The target is ribosomal RNA large subunit methyltransferase H from Porphyromonas gingivalis.

Target sequence: MKIVLLVVGKTDSKLMAQATEEYIRRLSHYVSFEVEVIPDVRLGSKLSSEQQKDAEGREILARLRPSDSTVLLDERGREYSSMEFSAFLQKKMLTGTRRMVFVIGGPYGFSPAVQEAVADRISLSRMTFSHQMIRLFFTEQVYRAMTILNHEPYHHE

Starting minibinder sequence: SRREDEDNAEYVRFLLFLARRDWDGGEGGEAIFFAREALRVVPTVTEPEVARELAEAARRFLREAAQ

All structures here are computed, and the binding outcomes are predicted from them rather than measured.

## Mutant 1

How does F14->W stack up against the starting design on binding?

Prediction: Far ahead of it. In the binder's first helix, F14 rests against target M133, L136 and F137. Tryptophan keeps these neighbours and also reaches target F129 and E140, so its larger ring probably fills this mostly hydrophobic patch better. This mutant becomes the current lead.

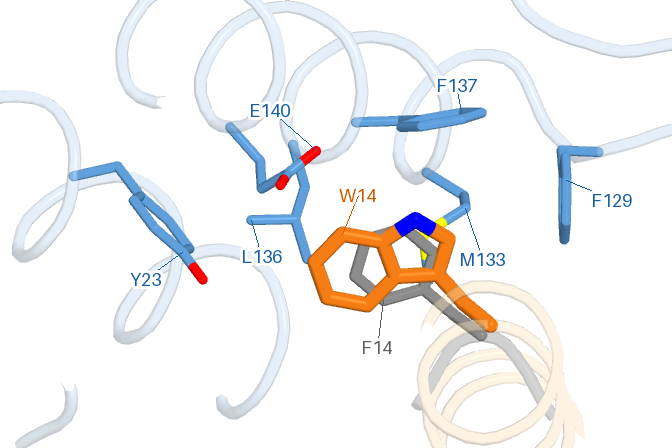
F14->W, with the old side chain in gray, the new in orange, and target Y23, F129, M133, L136, F137 and E140 in blue. Here and below, any dashes link polar atoms that lie close in one sampled model; only those that persist from model to model count as bonds in the text.

## Mutant 2

Does E30->N damage binding to the target?

Prediction: It doesn't; binding improves slightly. E30, in the binder's second helix, lies against target Y154 and H156 and forms a salt bridge with target R144. Neutral asparagine stays against both rings and trades the bridge for a hydrogen bond to H156, apparently a modestly favorable exchange. The substitution is kept.

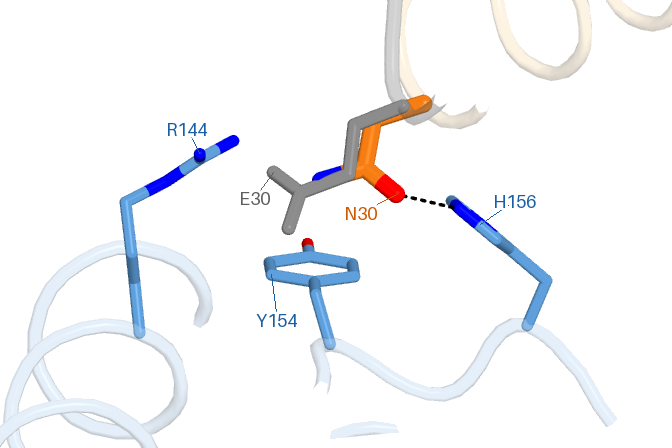
E30->N beside target R144, Y154 and H156.

## Mutant 3

Is R20->Q/R40->E/T44->E a good or bad idea for binding?

Prediction: Neither, really; binding holds steady. Binder positions 20 and 40 make no lasting contact with the target before or after, and position 44 touches target L15 either way. Binder R21 gains hydrogen bonds to target S82 and the L124 backbone, while binder N8 loses target L15. The current lead stays.

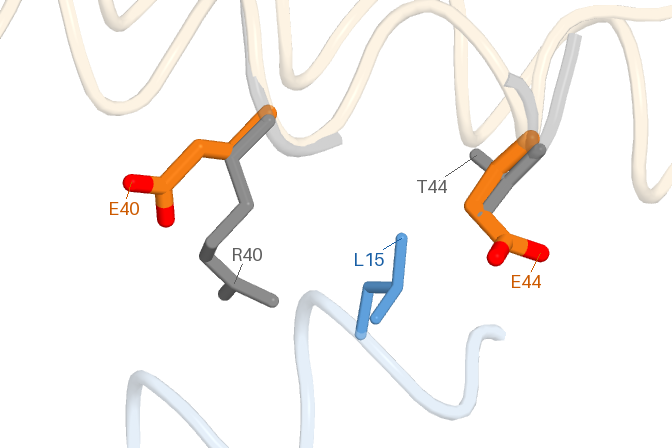
T44->E and R40->E, shown with target L15.

## Mutant 4

What does W14->S do to the binder's affinity?

Prediction: Lowers it sharply. The mutant cannot be placed reliably on the target. Small, polar serine presumably leaves bare the hydrophobic surface that tryptophan covers around target F129, M133, L136 and F137. The binder keeps W14.

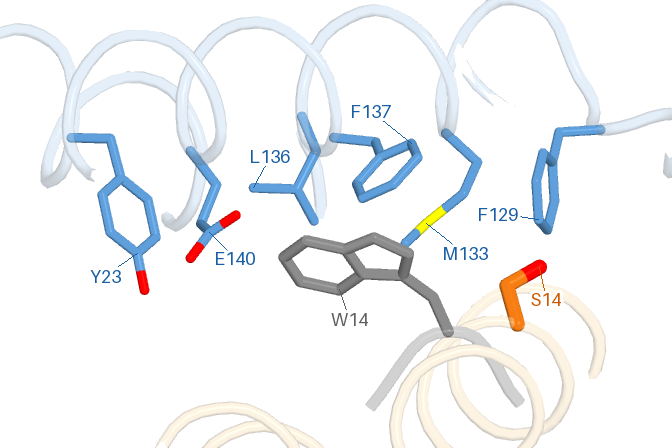
W14->S, shown with target Y23, F129, M133, L136, F137 and E140.

## Mutant 5

Does L18->N improve binding to the target?

Prediction: No, it makes binding much worse. Binder L18 sits a helical turn beyond W14, against target E140. Asparagine only grazes target E140 and R144, and binder W14 exchanges target F129 for Y23. Leucine's nonpolar bulk may both fill space and steady the tryptophan, and it stays.

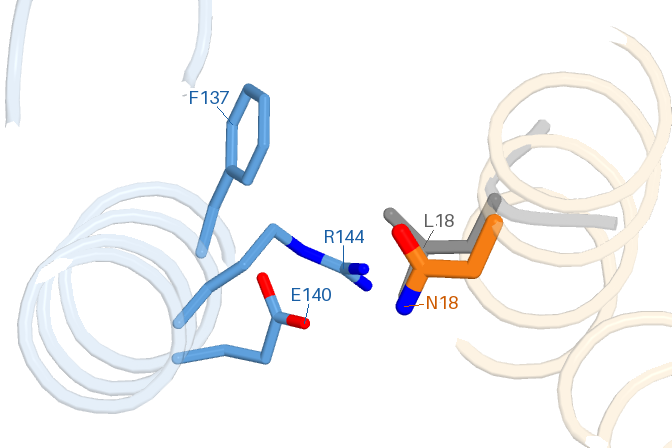
L18->N near target F137, E140 and R144.

## Mutant 6

How does F33->H/R40->E/T46->E compare with the current lead on binding?

Prediction: Ahead of it. In the binder's second helix, H33 leans on target H156 as phenylalanine does, while position 40 and loop position 46 have no stable target partner before or after. Binder R21 gains a hydrogen bond to the target's L124 backbone and no longer sits near the like charge of target R144.

Those R21 changes also occur in mutant 3 without benefit, so the contacts leave the gain unexplained, and no single substitution can take the credit. All three join the current lead.

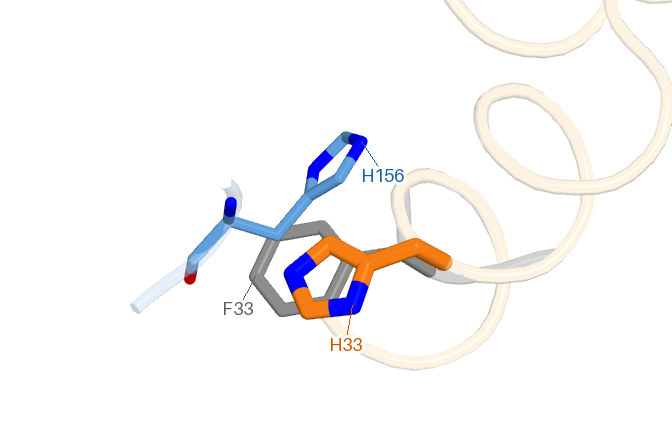
F33->H beside target H156.

## Mutant 7

Does E10->L harm binding?

Prediction: It does; binding suffers badly. E10, in the binder's first helix, fits against target M16, S130 and M133 and hydrogen-bonds to both the side chain and backbone of S130. Leucine cannot make those bonds and merely brushes these residues. Binder D7 also loses its hydrogen bond to target Q132, suggesting that E10 anchors this end of the helix. The substitution is dropped.

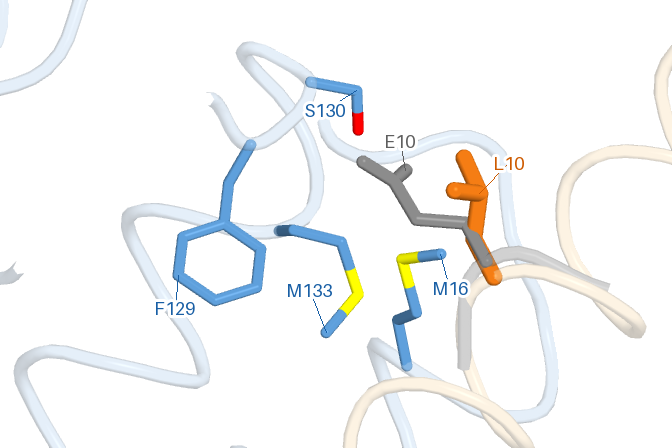
E10->L with target M16, F129, S130 and M133.

## Mutant 8

Is L18->R a good or bad idea for binding?

Prediction: A bad idea; binding drops. In the current lead, L18 touches target F137 and E140. Arginine keeps F137 and forms a salt bridge with E140, but brings its positive charge close to target R144. Repulsion may outweigh the new attraction, and binder N8 and T44 also lose target L15. Leucine remains.

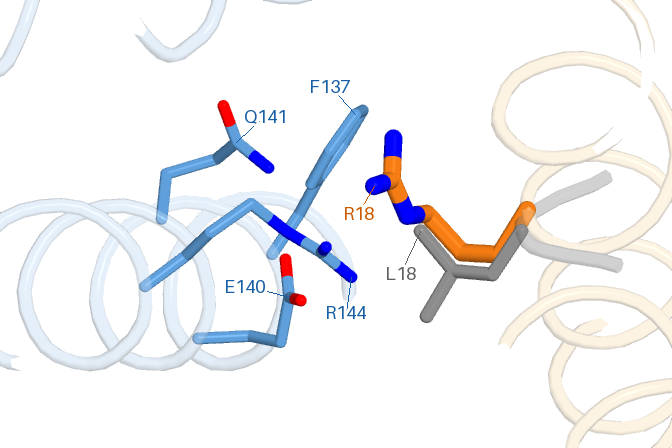
L18->R among target F137, E140, Q141 and R144.

## Mutant 9

What does D7->L do to affinity for the target?

Prediction: Nothing meaningful; affinity holds steady. Early in the binder's first helix, D7 touches target S13 and hydrogen-bonds to target Q132. Leucine gives up that bond but lies against target D12, S13, M16 and Q132. The broader packing plausibly offsets the loss. The current lead retains D7.

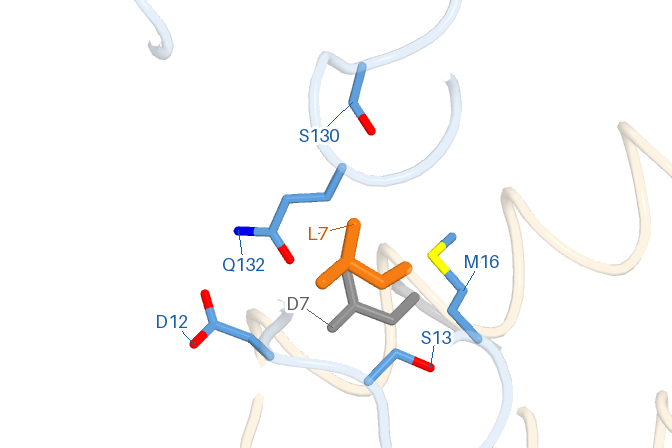
D7->L with target D12, S13, M16, S130 and Q132.

## Mutant 10

Does D7->T/W14->V/L18->K improve binding?

Prediction: No, it makes binding far worse. No dependable binding arrangement emerges, so the new contacts cannot be interpreted. Shrinking binder W14 and putting a positive charge at position 18 both echo earlier losses around target F137 and E140, but their effects cannot be separated here. None of the three is kept.

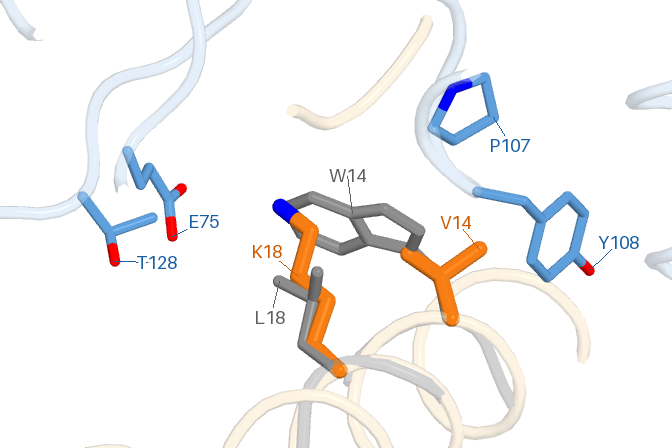
W14->V and L18->K, with the old binder overlaid on the new pose and target E75, P107, Y108 and T128 drawn.

## Mutant 11

Where does N30->E stand against the current lead on binding?

Prediction: Behind it. Restoring glutamate recovers the salt bridge with target R144 and contact with target Y154, but sacrifices the hydrogen bond to target H156. Binder R21 also loses its bonds to target L124 and Q141 and again sits near R144. This agrees with mutant 2: a salt bridge need not outweigh the interactions it displaces. The binder keeps N30.

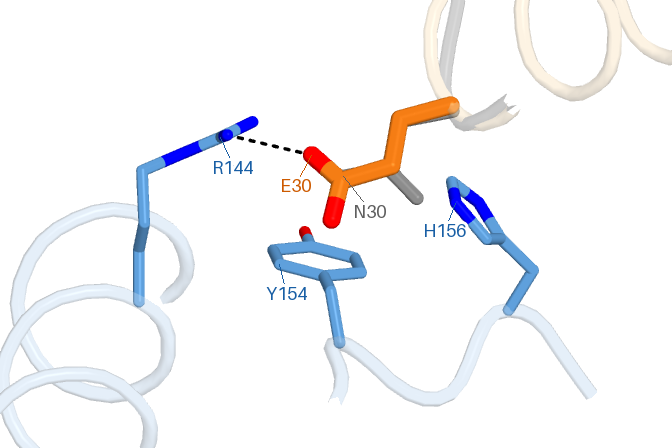
N30->E beside target R144, Y154 and H156.

## Mutant 12

Does Y11->L/L18->W/R21->P damage binding?

Prediction: It does, severely. In the current lead, Y11 spans target L15, M16, A19, M133 and L136, L18 meets target F137 and E140, and R21 bonds to target L124 and Q141. With all three replaced, the binder's placement becomes uncertain. Lost aromatic packing, crowding by tryptophan and a helix disrupted by proline could each contribute. The mutant is set aside.

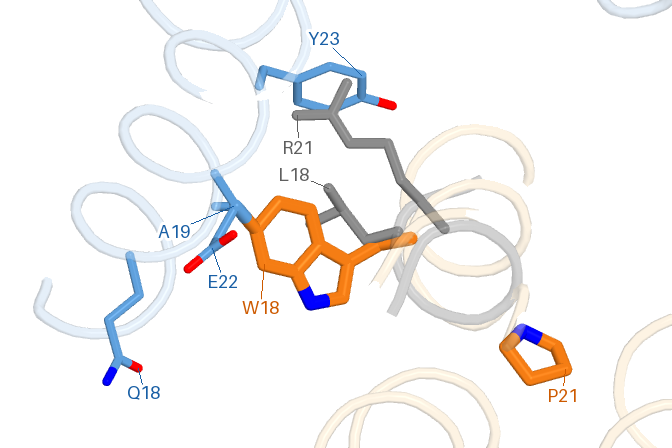
L18->W and R21->P, with the old binder overlaid on the new pose and target Q18, A19, E22 and Y23 drawn.

## Mutant 13

Is L18->R/N30->Y/T44->Y a good or bad idea for binding?

Prediction: A bad idea; binding falls steeply. The replaced binder residues contact target F137 and E140, H156, and L15, respectively, and the mutant has no trustworthy pose to compare. L18->R is already unfavorable alone. The bulky tyrosines may add to the damage, though neither is tested separately. The current lead is unchanged.

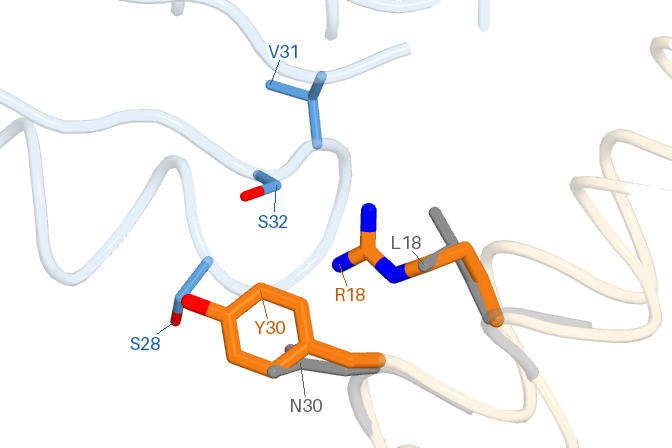
N30->Y and L18->R, with the old binder overlaid on the new pose and target S28, V31 and S32 drawn.

## Mutant 14

What does E10->R do to the binder's affinity?

Prediction: Lowers it greatly. Arginine only skims target M16 and M133, and the hydrogen bonds to target S130 disappear, as does the bond from binder D7 to target Q132. Being long and polar seems insufficient: this site probably needs a hydrogen-bond acceptor, and arginine's side chain is a donor. Glutamate stays.

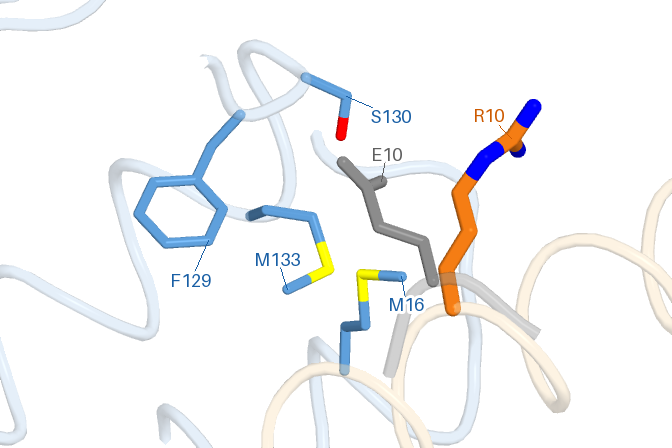
E10->R with target M16, F129, S130 and M133.

## Mutant 15

Does F17->I strengthen binding?

Prediction: No, it weakens binding greatly. From the binder's first helix, F17 spreads across target S125, M127, F129 and F137. Isoleucine holds only M127 and F129, and binder Y11 and T44 lose target L15. Although hydrophobic, the branched side chain apparently lacks the ring's reach. The binder keeps F17.

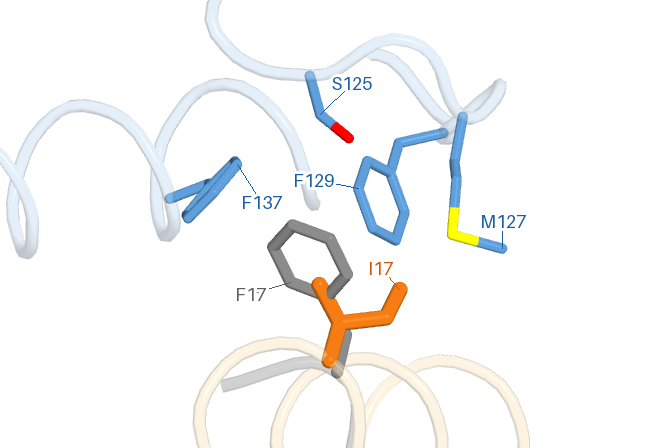
F17->I against target S125, M127, F129 and F137.

## Mutant 16

How does E10->V measure up to the current lead on binding?

Prediction: Far behind it. Valine retains contact with target M16 but loses M133 and the hydrogen bonds to S130. Leucine, arginine and valine differ in size and charge, yet all forfeit those bonds, making that loss the likeliest shared cause. The substitution is not kept.

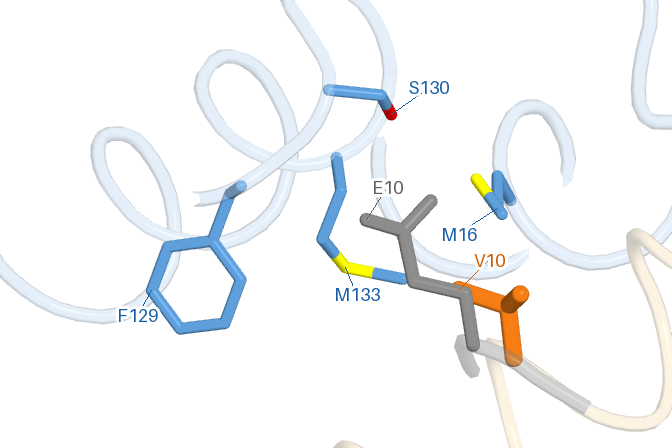
E10->V with target M16, F129, S130 and M133.

## What the target wants

The best design is mutant 6, which carries F14->W/E30->N/F33->H/R40->E/T46->E relative to the start. Its interface is modelled with confidence, and it is predicted to bind far better than the starting design.

Final sequence: SRREDEDNAEYVRWLLFLARRDWDGGEGGNAIHFAREALEVVPTVEEPEVARELAEAARRFLREAAQ

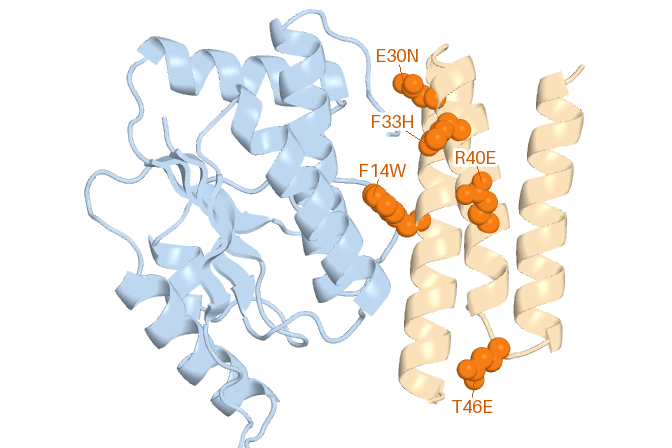
The whole final complex, with the target pale blue, the binder pale orange and the side chains that differ from the start as orange spheres.

The predictions favor an interface carried by one face of the binder's first helix. Position 14 does best with tryptophan, spread over target F129, M133, L136 and F137. Beside it, position 17 favors an aromatic ring and position 18 nonpolar leucine, while position 10 favors glutamate, hydrogen-bonded to target S130. Binder Y11 adds broad packing, R21 adds hydrogen bonds and D22 pairs with target R144, though none is tested alone.

At the edges, the predictions prefer asparagine to glutamate at binder position 30, next to target H156, and accept either aspartate or leucine at position 7. Binder H33, E40 and E46 are favored only as a set.

To preserve predicted binding, avoid shrinking the binder's rings at 14 and 17, removing the hydrogen-bond acceptor at 10, or placing a small polar or positively charged side chain at 18. Weigh any new salt bridge near target R144 against the like charges it brings together and the contacts it displaces.